Tuning a nanobody against a Fibrisoma response regulator receiver protein

The surface this nanobody covers on the Fibrisoma response regulator receiver protein spans a short strand, the helices around it and nearby loops, mixing hydrophobic side chains with exposed backbone. All structures and binding effects here are computed predictions, and none is a measurement.

Target sequence: MLHRNCPLIYVVDDDADDTYVLSVLFEENHKDCTVRFLKDGSDLMIRLTHSLDGRLPDLILLDLHMPILSGKEILQLLACDEQLRSIPVAVMSGSDEESVVKYCFQLGAAAFISKIKSYPQLVQAVDGLMKQCLFSTAD

Starting nanobody: QVQLQESGGGLVQPGGSLRLSCAASGDVPSILRIGWYRQSPGKQRELVATIQVWDPGGHVYSVKGRFTISRENAKNAWYLQMNSLKPEDTGVYYCHALTVRREESWGQGTQVTVSS

Numbering is sequential along each chain, without an antibody scheme. Each candidate carries substitutions in the baseline, the best nanobody so far, and is compared with it.

The first candidate, Arg33→Pro in CDR1 with Thr99→Asn in CDR3, ranks higher for predicted binding and becomes the baseline. Arg33 lay against target Phe105 and hydrogen-bonded to the Ala109 backbone. Proline gives up that bond but touches both Phe105 and Ala110, suggesting a hydrophobic spot. Position 99 has no steady contact either way, though neither substitution is tested alone.

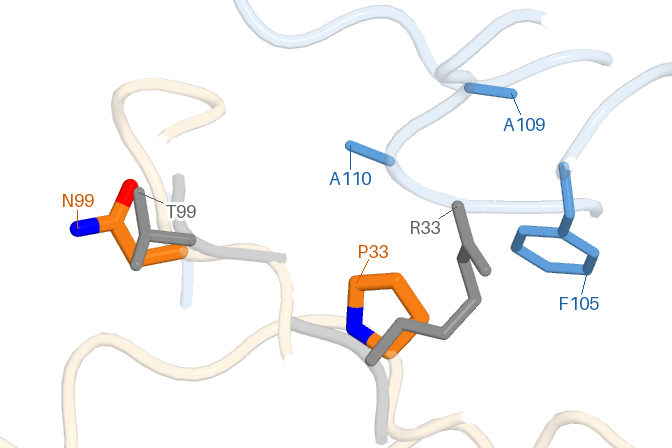
Arg33→Pro and Thr99→Asn with target Phe105, Ala109 and Ala110; old side chains are gray, new ones orange and target residues blue. In every panel, a dashed line is a polar contact in that particular model; the text follows the consensus of the predictions, so the two can differ.

With Pro29→Arg, Ile31→Leu and Pro33→Leu, all in CDR1, predicted binding is enhanced, and all three carry forward. Positions 29 and 31 keep their backbone hydrogen bonds to target Gln132, and Leu33 keeps proline's partners. In the framework, Glu46 gains a salt bridge to target Lys102, and Leu47 a backbone hydrogen bond to target Gln106. The credit cannot be divided.

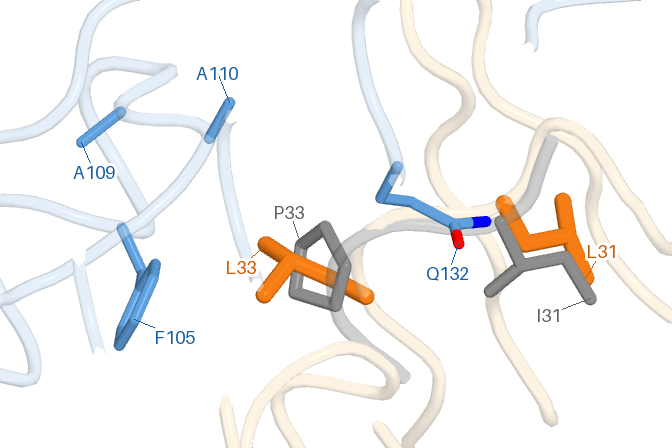
Pro33→Leu and Ile31→Leu with target Phe105, Ala109, Ala110 and Gln132.

Next comes Val53→Tyr in CDR2, and the predicted outcome is a steep decline. Valine only grazed target Gln132, and tyrosine finds no steady partner. Both new framework bonds disappear, so the bulky ring may disturb how the nanobody sits.

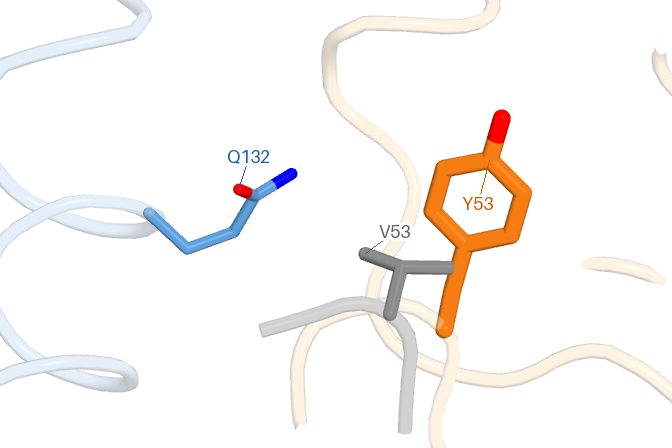
Val53→Tyr with target Gln132.

With Gln52→Lys in CDR2 and Arg102→Lys in CDR3, the modelled complex weakens greatly, and its arrangement becomes uncertain. Gln52 touched target Phe105 and hydrogen-bonded to the Phe112 backbone, while Arg102 bonded to the backbones of target Arg85 and Gly108. Lysine cannot accept a hydrogen bond as glutamine's amide can, but either substitution could be responsible.

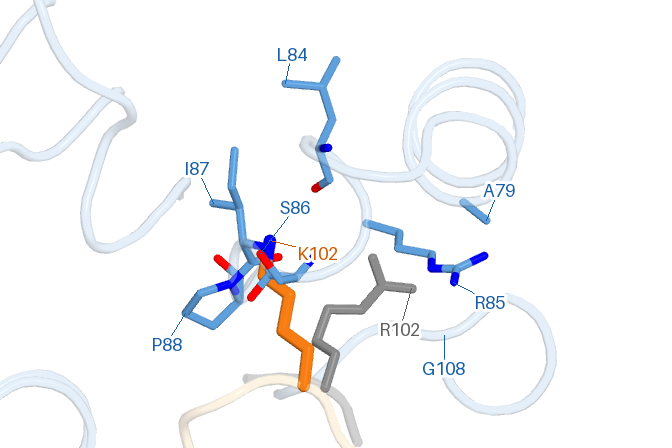
Arg102→Lys laid onto the baseline's pose, with target Arg85 to Pro88 and Gly108.

The model says Ser30→Glu in CDR1 with Thr50→Pro in CDR2 severely weakens the interface, leaving no reliable placement. Ser30 brushed target Gln132 and Ser136, and Thr50 rested against Phe105. Proline may distort the binder's strand, though the added charge is also a suspect.

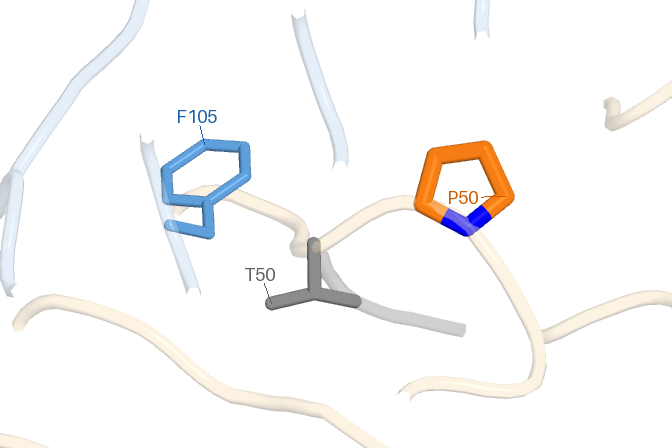
Thr50→Pro laid onto the baseline's pose, with target Phe105.

Against the baseline, Leu31→Ile in CDR1 with Leu98→Tyr in CDR3 ranks far lower for predicted binding. Again the docking is uncertain. Earlier designs made the backbone bond to target Gln132 with Ile31, so suspicion leans toward tyrosine, which may be too large for leucine's place against target Ala110.

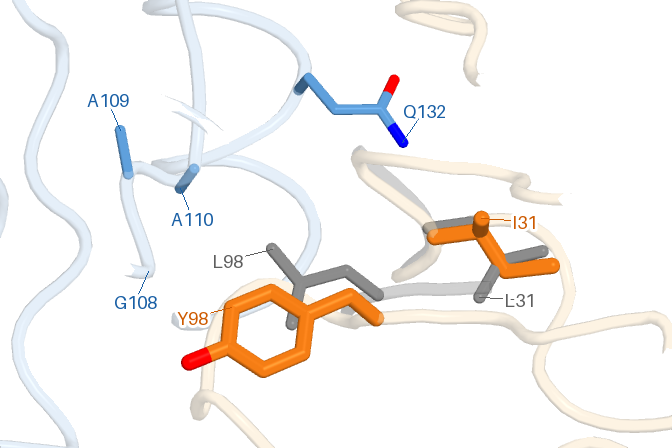
Leu98→Tyr and Leu31→Ile with target Gly108, Ala109, Ala110 and Gln132.

With Leu33→Gly, predicted binding is greatly diminished. Lacking a side chain, glycine loses target Phe105 and Ala110, and the nanobody shifts. Filling this space appears to help seat CDR1.

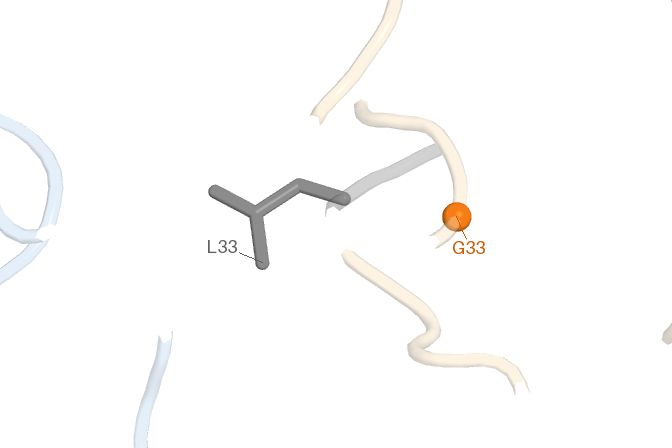
Leu33→Gly, with the old binder laid onto the new pose and no target residue close enough to draw.

Another candidate combines Asp27→Pro and Leu32→Ala in CDR1 with Val100→Ala in CDR3, and predicted binding declines. Leu32 and Val100 both covered target Gln132 and Cys133. Ala32 makes only glancing contacts and Ala100 keeps just Cys133, so thinner packing is a plausible cause. Position 27 has no steady contact in either form.

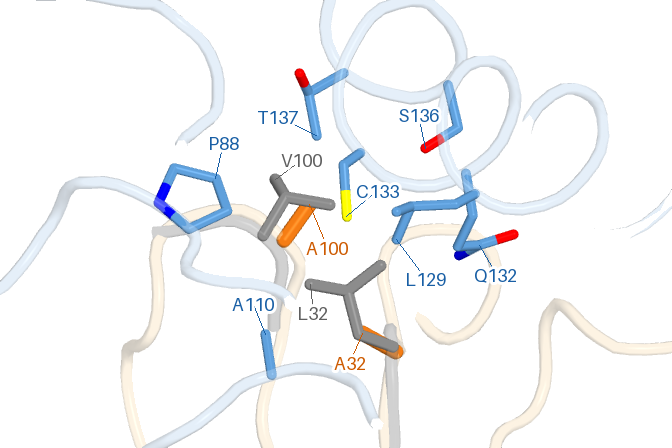
Val100→Ala and Leu32→Ala with target residues including Gln132, Cys133 and Ser136.

Under Val53→Tyr plus the CDR3 substitutions Leu98→Val and Arg101→Ser, the computed complex weakens sharply. The shorter Val98 no longer reaches target Ala110, while position 101 still only skims Arg85 and Ser86. Tyr53 was already costly alone, so the others' share is unclear.

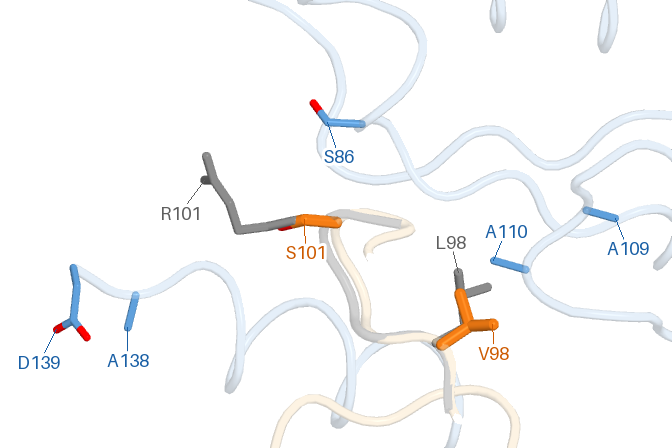
Arg101→Ser and Leu98→Val with target residues including Ser86, Ala109 and Ala110.

The model says Leu33→Met greatly weakens the interface. Methionine keeps target Phe105 but loses Ala110, and binder Leu47 lets go of Gln106. Both side chains are hydrophobic, so shape seems to matter as well.

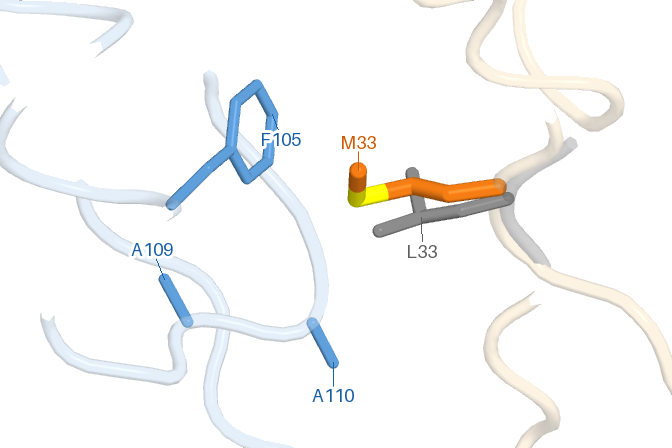
Leu33→Met with target Phe105, Ala109 and Ala110.

Compared with the baseline, Arg102→Val ranks higher for predicted binding and takes its place. Arginine's hydrogen bonds to the target's Arg85 and Gly108 backbones vanish, but valine keeps contact with Ser86, Ile87 and Pro88. A compact hydrophobic group may suit this patch better than a flexible, charged one. Binder Arg29 also gains contact with target Phe135.

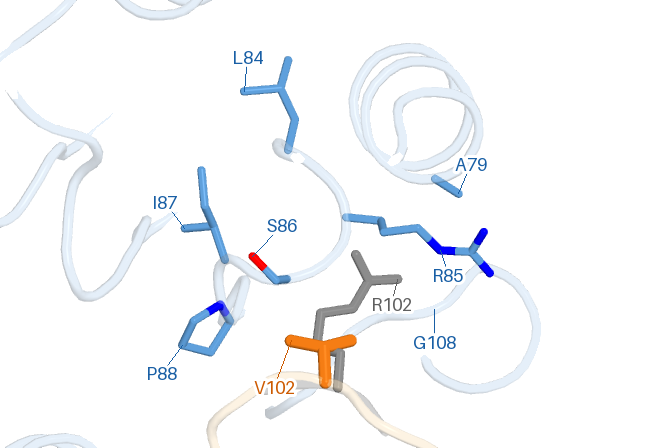
Arg102→Val with target Arg85 to Pro88 and Gly108.

With Leu33→Ile, Leu98→Glu and Arg101→Phe, predicted binding is much diminished. Like methionine, Ile33 holds target Phe105 but misses Ala110. Glu98 only brushes Gly108 through Ala110, and Phe101 remains peripheral. Loosening both grips on Ala110 may explain the drop.

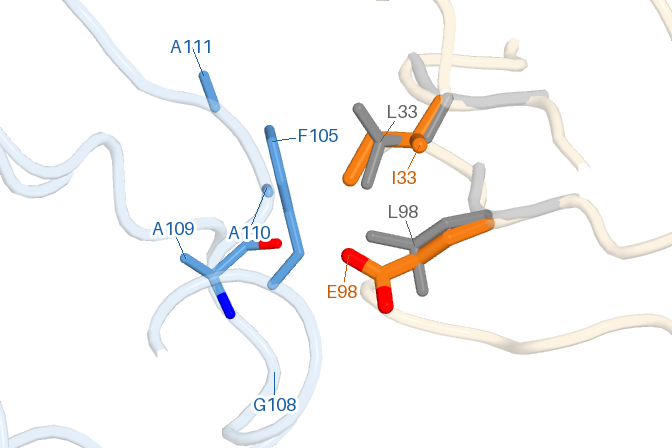
Leu33→Ile and Leu98→Glu with target Phe105 and Gly108 to Ala111.

The neighboring substitutions Leu32→Arg and Leu33→Phe bring a large predicted decline. The nanobody docks differently, and the two positions roughly trade partners: Arg32 meets target Phe105 and Ala110 and bonds to the Ala109 backbone, while Phe33 lies against Ala110, Gln132 and Cys133. These contacts apparently cannot replace the original fit.

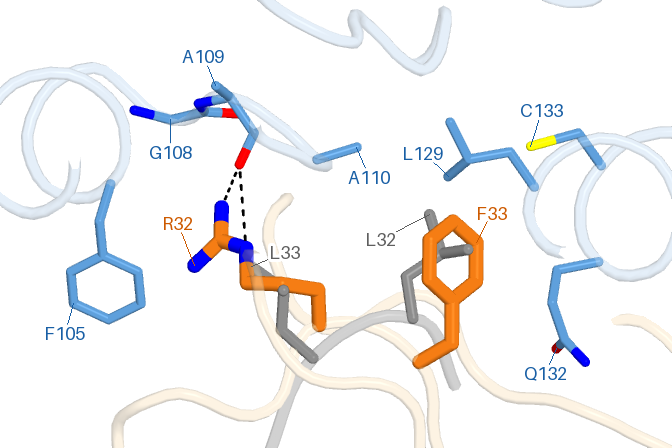
Leu32→Arg and Leu33→Phe with target residues including Phe105, Ala110, Gln132 and Cys133.

With Leu32→Met and, in CDR2, Pro56→Glu, the modelled complex holds about as well as before, and the baseline stays. Met32 keeps target Cys133 and exchanges Gln132 for Ala110. Glu56 loses proline's contact with target Gln124, while binder Ser62 gains a hydrogen bond to Lys102. Both positions may be tolerant, or the effects may cancel.

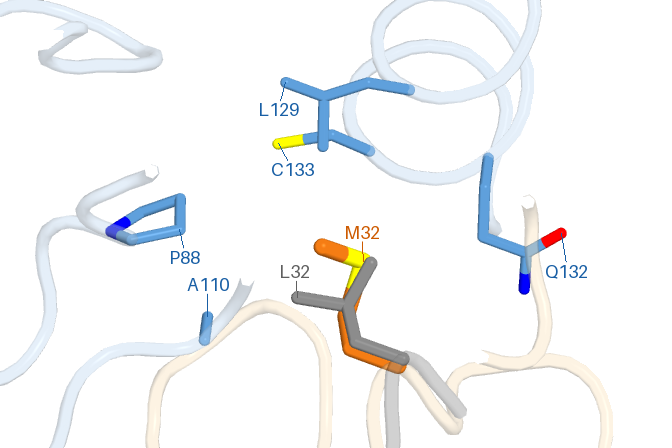
Leu32→Met with target residues including Ala110, Gln132 and Cys133.

The model says Leu98→Glu alone weakens the interface. Leucine's packing against target Ala110 gives way to glancing contact with Ala109 and Ala110, which offer a carboxylate no countercharge. The earlier candidate containing Glu98 fell further, implicating Ile33, Phe101 or both.

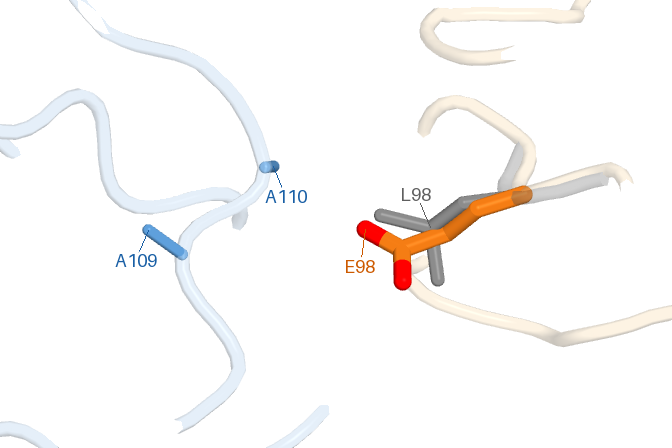
Leu98→Glu with target Ala109 and Ala110.

Set against the baseline, Arg29→Phe ranks far lower for predicted binding. The backbone bond to target Gln132 survives, but contact with Phe135 is lost. Arginine's flexible chain may reach that ring more easily, although this hardly explains so large a drop.

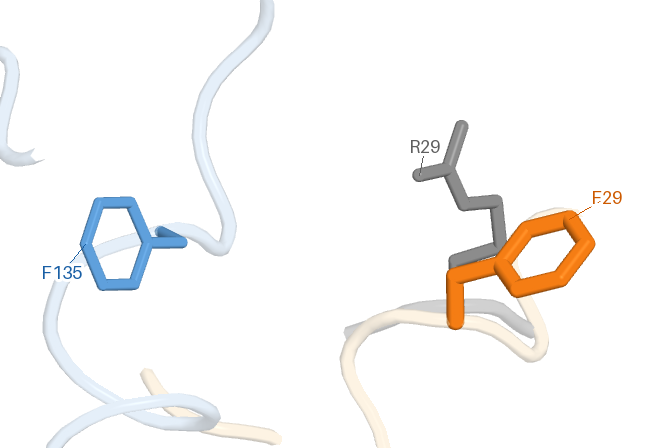
Arg29→Phe with target Phe135.

The best design is therefore the Arg102→Val candidate, which also carries Arg29, Leu31, Leu33 and Asn99. Its predicted binding is far better than the starting nanobody's, and its interface is modelled with confidence.

Its sequence: QVQLQESGGGLVQPGGSLRLSCAASGDVRSLLLIGWYRQSPGKQRELVATIQVWDPGGHVYSVKGRFTISRENAKNAWYLQMNSLKPEDTGVYYCHALNVRVEESWGQGTQVTVSS

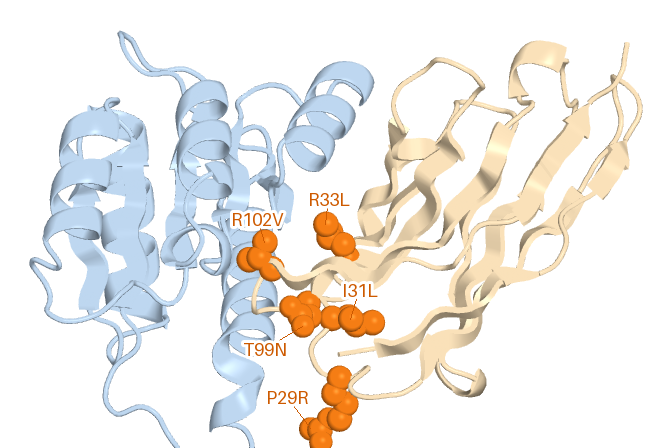
The final complex, with the target pale blue, the binder pale orange and side chains that differ from the start as orange spheres.

The predictions favor well-fitted aliphatic side chains at the center of this interface: binder Leu33 spanning target Phe105 and Ala110, Leu98 against Ala110, and Leu32 and Val100 over Gln132 and Cys133. At the edges, they prefer valine to arginine at binder position 102, and arginine to phenylalanine at 29.

Polar anchors join the backbone of binder residues 29 and 31 to target Gln132, binder Gln52 to the Phe112 backbone, and binder Glu46 and Leu47 to Lys102 and Gln106. Binder Trp54, never varied, covers a broad patch including target Ile113 and Leu129.

The predictions argue against emptying or reshaping position 33, even with methionine, and against tyrosine at 53 or glutamate at 98. Proline at 50, lysine at 52 and alanines at 32 and 100 also warrant caution, though each was tried only alongside other substitutions.